The target is a DUF4440 domain-containing protein from Flavihumibacter, and the sequence shown may be one domain of it. Its binding site lies mainly along the helical stretch at the start of the chain, where a run of hydrophobic residues gives way to a more charged surface.

Target sequence: MKKLVVVVMLLVSAIGQAQTKEEAAVYAELDRLNAAIVDKQQAVLETICHDKIWYGHSNGRLDDKAAFIKDVMEGPVDFSSLDAEERTIRMAGKNATVRFVFQAKAKNKGEEVVIRIGVMTVWVKEKAGWKLLARQAYKL

The starting design is a 72-residue minibinder: SPPSPSERREEEEIEDRIIIEILKILEIILVILRRELVEEIRRGNGRMAYITYDQIIQLEMKYNIIVLLLAD

A model of the two together, with the target as the first chain:
């Protein structure tokens, strides 16, 4: 058959591989975000968070970028572990959504707590990489 | 009824021209990806750099297969 059929098949394969790689990239940024929250890595949080982020907590509090980062760095909660369980992803052009169960162990003003909440995140791909545009937590 | 030898030759020439244009587009995509890789390395984002590098390698392999098809 024609060479063009083979070329088209290779292009379709490349598109599929690019989609899988983009999903891996978003998941990598989610992991990096969660690690930065645990380890209080301010520079990483500044890089990952979009300047126009809405960061919503399960109690209805809504933070902008500065407020979220300040809460991680100076707030009363000190995470010892944070896992993104049961995560799922949907890609939509330069946008992605990731849902997961936020499973964490922390100390709140010295008292041990276990946190298990649902989270929806919205990611946008920019020149420098995927940025967190929105995060909303909700009670399970 | 099968196409004549001259009709087959014309079809192959058109096909090859289309494939050449596809290769030019892939070259542009590779330039963009290589720039992304350099920037990710400069920023110290090793996880993203690895993902981008693997994407480049896979696309380069497909590019080379297409070049070989033109040589036939």
């Amino acid at each position: 058959m024609k060479k063009l059929v083979v070329v088209v098949m290779l292009l379709v394969s490349a598109i599929g591989q690019a989609q899988t790689k983009e999903e891996a990239a978003v998941y990598a940024e989610l992991d990096r975000l969660n690690a930065a929250i645990v380890d209080k890595q301010q520079a990483v949080l500044e890089t990952i968070c979009h300047d126009k982020i809405w960061y919503g907590h399960s109690n209805g509090r809504l933070d902008d970028k500065a407020a979220f980062i300040k809460d991680v760095m100076e707030g009363p909660v000190d995470f010892s572990s944070l896992d993104a369980e049961e995560r799922t992803i949907r890609m939509a052009g330069k946008n992605a959504t990731v849902r997961f169960v936020f499973q964490a162990k922390a100390k709140n003003k010295g008292e041990e707590v276990v946190i298990r909440i649902g989270v929806m995140t919205v990611w946008v791909k920019e020149k420098a990489g995927w940025k967190l545009l929105a995060r909303q937590a909700y009670k399970l | 009824s099968p196409p004549s030898p001259s009709e087959r030759r014309e079809e192959e020439e058109i096909e090859d021209r289309i494939i050449i244009e596809i290769l030019k587009i892939l070259e542009i995509i590779l330039v963009i990806l290589r720039r992304e890789l350099v920037e990710e390395i400069r920023r110290g984002n090793g996880r993203m750099a690895y993902i981008t590098y693997d994407q480049i390698i896979q696309l380069e392999m497909k590019y080379n297969i297409i070049v070989l098809l033109l040589a036939d």

All structures and outcomes here come from computation, and no affinity has been measured. In the starting model, the binder's first helix rests I19, I22 and L26 on the target's early hydrophobic residues. Its second helix runs from M48, against target A25, to L69, against target V6. Each trial makes its substitutions in the incumbent, the best design so far, and is compared with it.

## Trial 1: N45D

Q: How does N45D change predicted binding to the target?

A: It leaves predicted binding about as it is, so the incumbent stays. The binder's N45 sits in a loop and only grazes target E29. Aspartate adds a negative charge but makes no lasting contact, which suggests that little depends on this marginal touch.

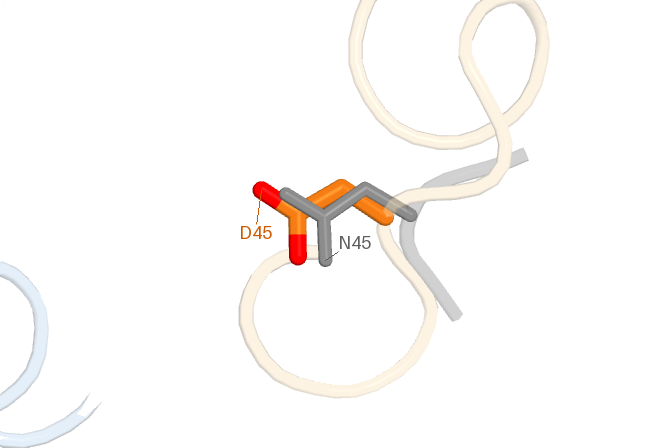
N45D with the old binder laid onto the new pose, the old side chain gray and the new one orange; target residues, blue in these close-ups, are too distant to be drawn here. Dashes in these pictures mark polar contacts in a single prediction; some don't hold up in repeat predictions, and the text doesn't count them.

## Trial 2: E11M

Q: What is the predicted binding consequence of the E11M variant?

A: Essentially unaltered binding is predicted, and E11M is set aside. Neither glutamate nor methionine at this first-helix position keeps hold of the target, so the greasier side chain seems to have nothing to bury against. Elsewhere, the binder's L69 loses its backbone hydrogen bond to target K3, at no evident cost.

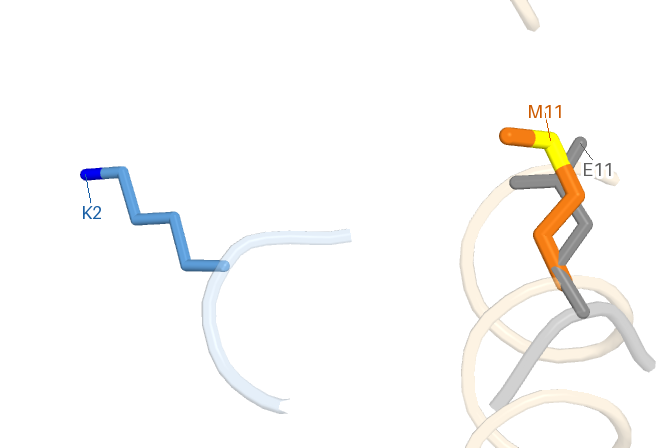
Close-up of E11M with target K2.

## Trial 3: Q55L

Q: How would you characterise the modelled effect of Q55L on binding?

A: Favourable: predicted binding improves, and Q55L enters the incumbent. In the binder's second helix, Q55 only brushes target A18, whereas leucine nestles against target Q17, A18 and K21. Alanine's methyl group and the carbon stems of glutamine and lysine offer a nonpolar surface, which probably suits leucine better than a polar amide.

The binder's L33 also gains contact with target K21, and its L59 with target A14, although its E36 comes near the like-charged target E22.

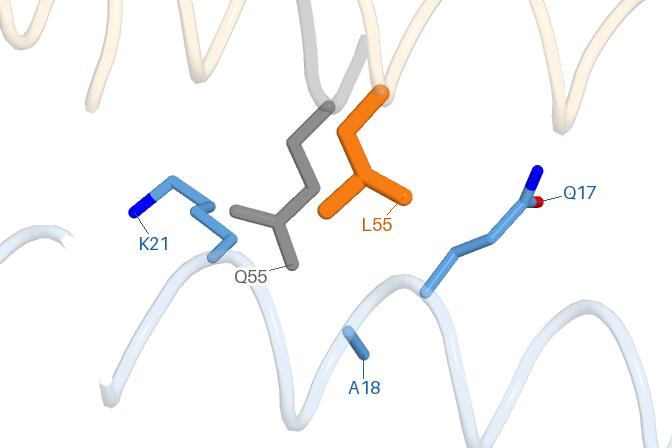
Close-up of Q55L with target Q17, A18 and K21.

## Trial 4: D72P

Q: With D72P, is the binder expected to become less sticky toward the target?

A: No, it is expected to be about equally sticky, and the incumbent stands. D72, the binder's last residue, has only a glancing contact with target K3, and proline has no steady partner. The acid at this loop end apparently contributes little.

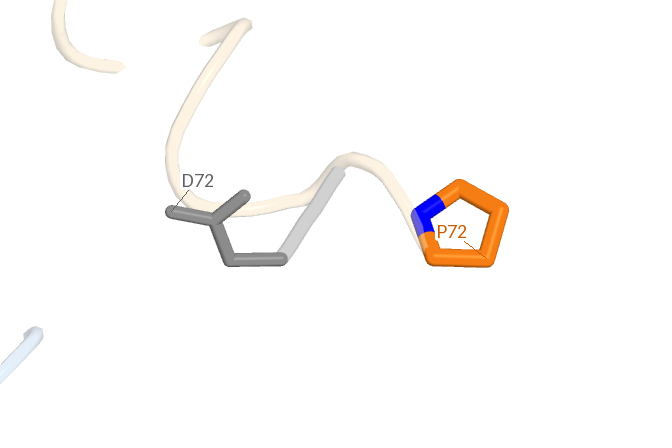
D72P with the old binder laid onto the new pose and no target residue near enough to draw.

## Trial 5: E36K/L55I

Q: What does E36K/L55I do to predicted binding?

A: It erodes predicted binding, and both substitutions are dropped. In the incumbent, the binder's first-helix E36 forms salt bridges with target K21 and K125, while L55 lies against target Q17, A18 and K21. The variant cannot be placed with confidence, so its contacts are unknown. Lysine might be repelled by the target's lysines, and isoleucine, branched nearer the backbone, might fit less well, but this trial cannot apportion the blame.

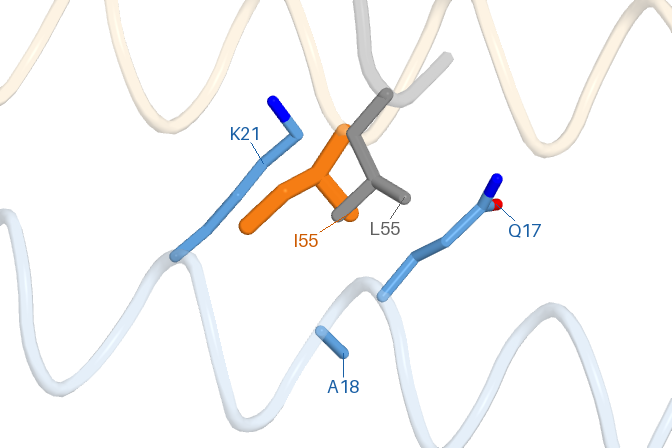
Close-up of L55I with target Q17, A18 and K21.

## Trial 6: I18V

Q: In brief, what does the model predict for binding with I18V?

A: Much the same binding is predicted, so I18 is retained. Isoleucine and the slightly smaller valine both just skim target L4 from the binder's first helix. With so little contact, trimming one carbon probably removes nothing of value.

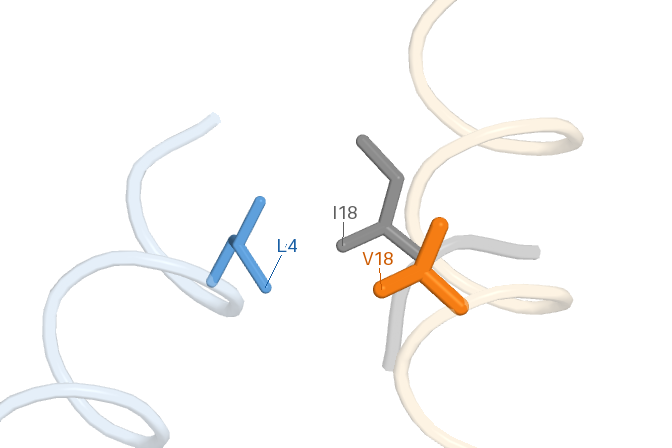
Close-up of I18V with target L4.

## Trial 7: E36Y

Q: Is the computed effect of E36Y favourable, unfavourable or neutral?

A: Strongly unfavourable: predicted binding suffers greatly, and the incumbent keeps E36. Tyrosine is bulky and uncharged, so it cannot reproduce the glutamate's salt bridges to target K21 and K125. No reliable pose emerges, leaving the explanation tentative. Still, both variants that remove this acid fare worse, suggesting that its attraction to the lysines outweighs any repulsion from target E22.

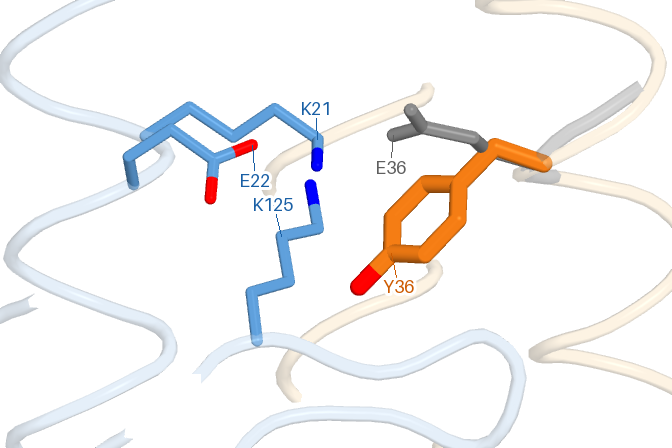
E36Y with the variant laid onto the earlier design's pose, showing target K21, E22 and K125.

## Trial 8: L69W

Q: Does L69W make the binder less sticky in the model?

A: Yes, it is predicted to be less sticky, and the substitution is discarded. Late in the binder's second helix, L69 rests on target V6. Tryptophan is also hydrophobic but much larger, and may be hard to accommodate there. The variant's placement is too uncertain to show whether it actually clashes.

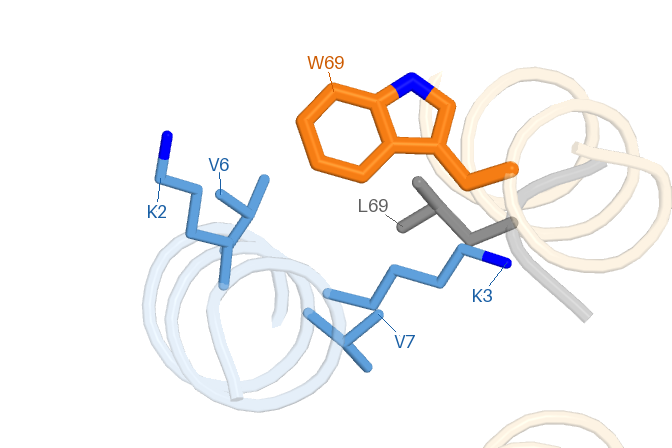
Close-up of L69W with target K2, K3, V6 and V7.

## Trial 9: L26Y

Q: How does L26Y change predicted binding?

A: It boosts predicted binding, and Y26 joins L55 in the incumbent. By now the binder's first-helix L26 has only slight contact with target L11. Tyrosine lies against target L11 and A14 and hydrogen-bonds to the backbone of target L10. A long ring with a polar tip plausibly suits a nonpolar patch with accessible backbone.

Other contacts shift too. The binder's I18 settles on target L4 and its I25 on target L11, and its N45 bonds to target E29. Its L33 and I51 ease off target K21, and its L55 off target A18.

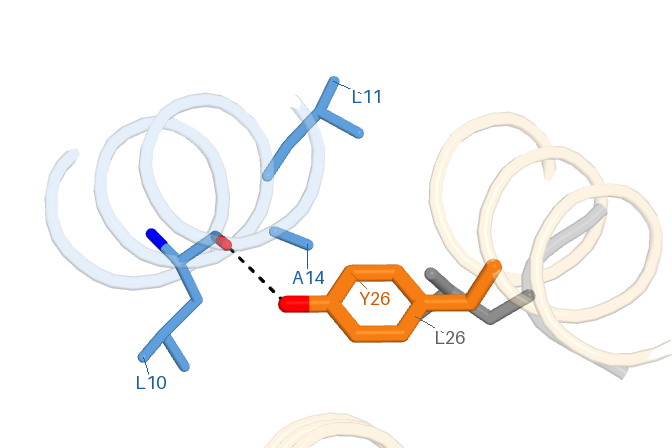
Close-up of L26Y with target L10, L11 and A14.

## Trial 10: I66T/D72Q

Q: How would you summarise the predicted consequence of I66T/D72Q?

A: Enhanced binding is predicted, and both substitutions are carried forward. In the binder's second helix, I66 touches target V7 and L10, while the smaller, more polar threonine keeps only V7. At the tail, D72 has no steady contact and glutamine merely grazes target K3.

These local changes do not explain the gain, but a resettling of the interface might. The binder's Y26 adds a hydrogen bond to the backbone of target L11, its K62 meets target A14, and its I65 meets target L10. Hydrogen bonds from binder N45 to target E29 and from binder K62 to target S13 disappear. Neither substitution can be credited alone.

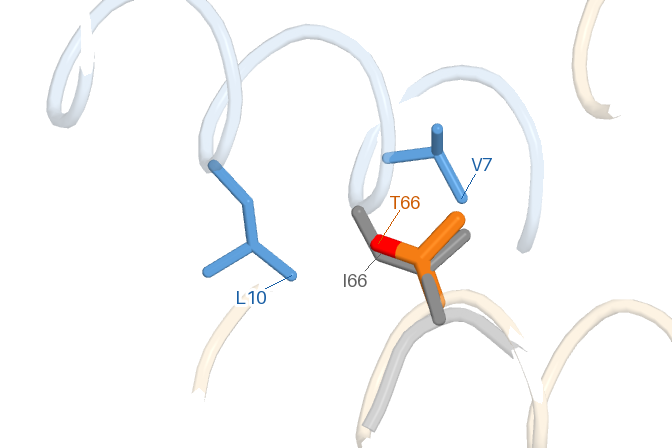
Close-up of I66T with target V7 and L10.

## Trial 11: K62G

Q: How is the effect of K62G on predicted binding best described?

A: Unfavourable: predicted binding suffers, so K62 stays. This second-helix lysine lays its carbon stem on target L10 and A14 and hydrogen-bonds to target Q17. Glycine retains only a faint touch on target L10, and the binder's Y26 loses its bond to the target L11 backbone. The missing side chain is the likely cause, though glycine may also loosen the helix.

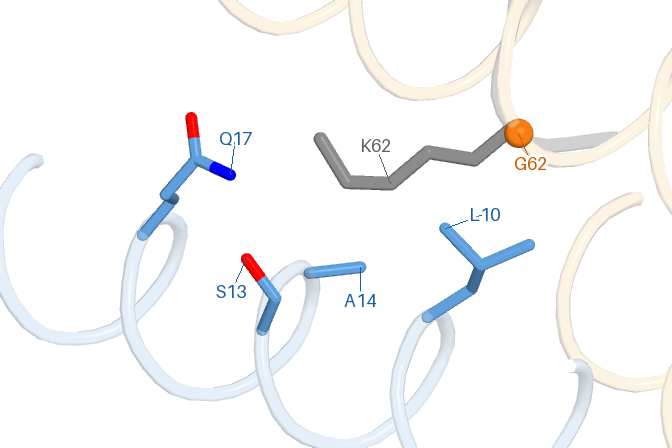
Close-up of K62G with target L10, S13, A14 and Q17.

## Trial 12: Y26E

Q: With Y26E, is the binder predicted to become less sticky?

A: Yes, far less sticky by prediction, and the incumbent is unchanged. Glutamate scarcely reaches target L11, giving up tyrosine's packing and its hydrogen bonds to the backbone of target L10 and L11. A shorter, charged side chain seems a poor match for this nonpolar patch. The binder's K62 trades contact with target A14 for a bond to target S13, and its L69 shifts from target V7 toward K3.

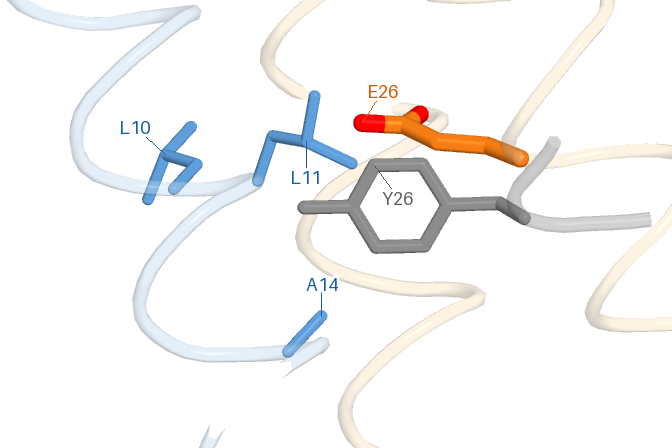
Close-up of Y26E with target L10, L11 and A14.

## Trial 13: Y26I

Q: How does Y26I alter the binding expected for this target?

A: It sharply erodes predicted binding, and Y26 remains. Isoleucine makes only slight contact with target L11, and its side chain cannot hydrogen-bond. The binder's K62 also loses target A14, and its L69 loses target V7. Together with leucine and glutamate, this suggests that the position rewards tyrosine's combination of reach, ring and hydroxyl, and that hydrophobicity alone falls short.

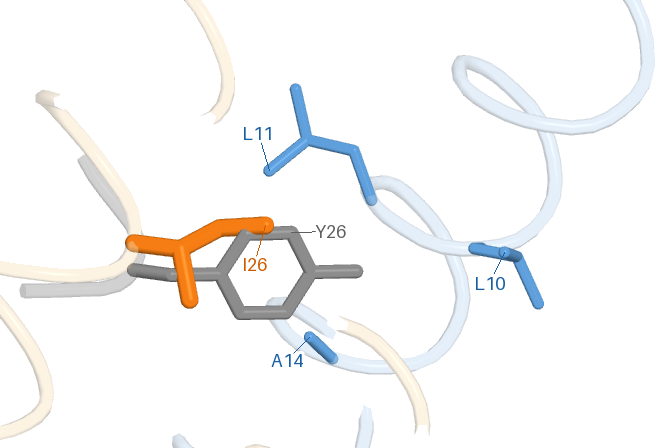
Close-up of Y26I with target L10, L11 and A14.

## Trial 14: E40Y

Q: What binding consequence is computed for the E40Y variant?

A: Enhanced binding is predicted, and Y40 becomes part of the incumbent. The binder's first-helix E40 forms a salt bridge with target K21, whereas tyrosine only brushes target K21 and A25. The binder's R43 also loses a hydrogen bond to the backbone of target A128. The contacts do not account for the improvement, a reminder that a modelled salt bridge can be dispensable.

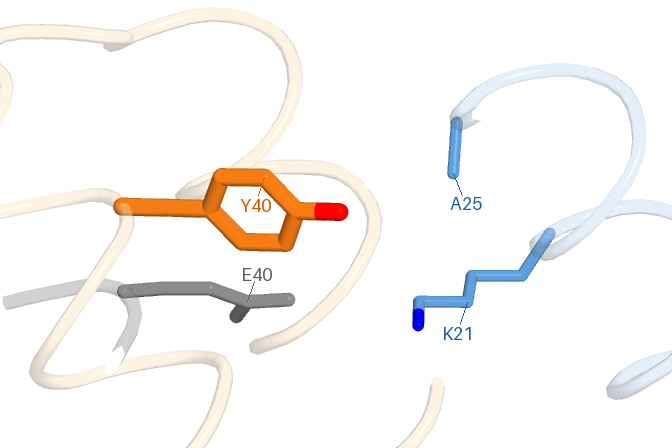
Close-up of E40Y with target K21 and A25.

## Trial 15: T52W

Q: How would you characterise the predicted effect of T52W?

A: Strongly unfavourable: predicted binding falls a long way, and T52 is kept. This second-helix threonine hardly meets target K21, while tryptophan presses against target K21, E22 and A25. The binder also gains contacts from Y40 to target G129, R43 to target A128 and N45 to target E29.

However, its E36 loses the salt bridge to target K21, its M48 loses packing on that lysine, and its Y26 loses the bond to the target L11 backbone. The large ring appears to disturb interactions worth more than those it adds.

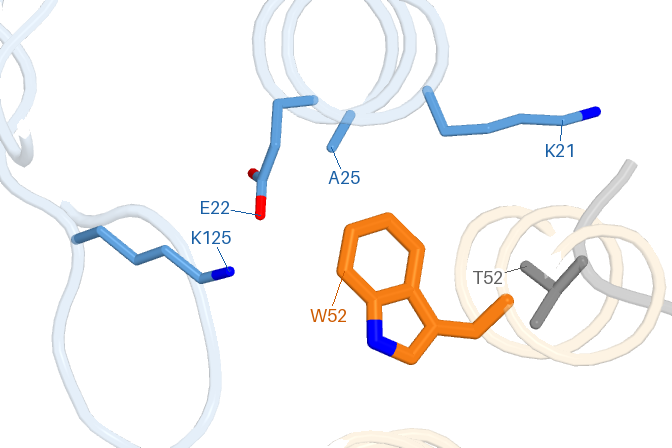
Close-up of T52W with target K21, E22, A25 and K125.

## Trial 16: Y26I

Q: Now that the incumbent carries Y40, does Y26I make it less sticky in the model?

A: Yes, it is predicted to be less sticky, and tyrosine is retained. The drop is plain, though smaller than in trial 13. Isoleucine makes no steady contact in place of tyrosine's packing and hydrogen bonds, and the binder's L59 slips off target A14. The preference for Y26 thus holds in both backgrounds.

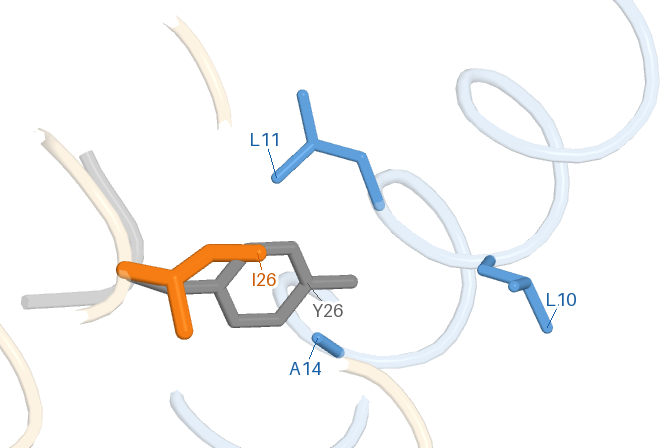
Close-up of Y26I in the Y40 background, with target L10, L11 and A14.

## Trial 17: Q58N

Q: Briefly, how does Q58N change predicted binding?

A: It leaves predicted binding roughly as it is, and the incumbent stays. Glutamine and the shorter asparagine both sit on the binder's second helix at the fringe of target Q17. Neither engages it firmly, which probably explains why the length matters little.

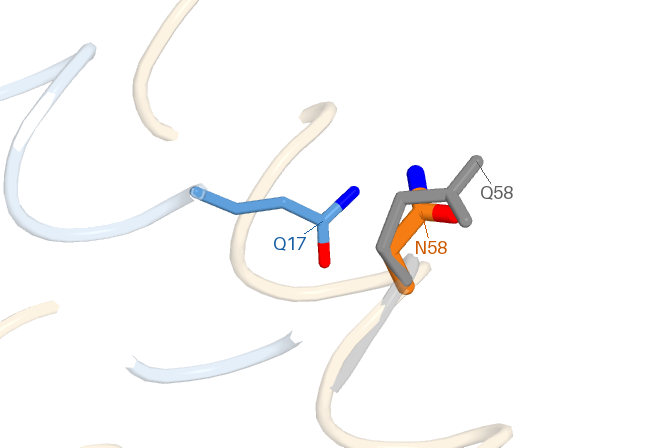
Close-up of Q58N with target Q17.

## What the predictions favor

The best design overall comes from trial 14 and carries L26Y/E40Y/Q55L/I66T/D72Q. Its interface is modelled with confidence, and its predicted binding is far better than that of the start.

Final sequence: SPPSPSERREEEEIEDRIIIEILKIYEIILVILRRELVEYIRRGNGRMAYITYDLIIQLEMKYNITVLLLAQ

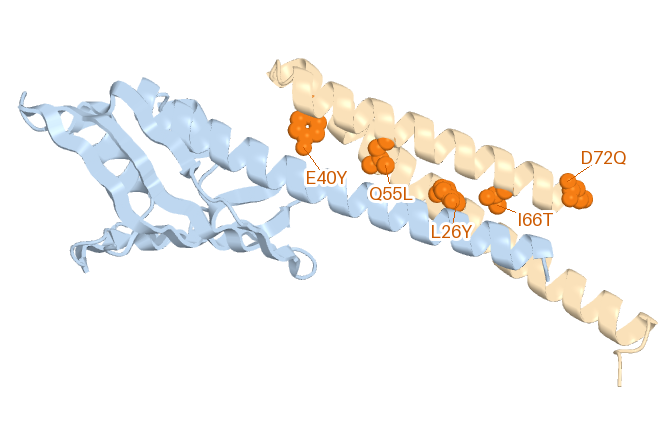
The whole final complex, with the target pale blue, the binder pale orange and the side chains that differ from the start shown as orange spheres.

The predictions favor nonpolar cover for the target's L4, V6, V7, L10 and L11, supplied here by the binder's I18, I19, I22, I65 and L69, although most of these are not tested individually. Binder position 26 does best with tyrosine, which packs against target L11 and A14 while bonding to the target backbone. Position 62 favors lysine over glycine, probably for its long stem and a tip that reaches target Q17.

Around target K21, the predictions favor leucine at binder position 55 and glutamate at 36, where it pairs with target K21 and K125. Tyrosine is preferred at binder position 40, as is T66 together with Q72, for reasons the contacts leave unclear. The swaps tried at binder positions 11, 18, 45 and 58 make little difference.

The predictions argue against removing the acid at binder position 36, shortening the side chain at 26 or 62, or placing tryptophan at 52 or 69. Added bulk appears to help where it fills a loosely covered patch and leaves the main anchoring contacts in place.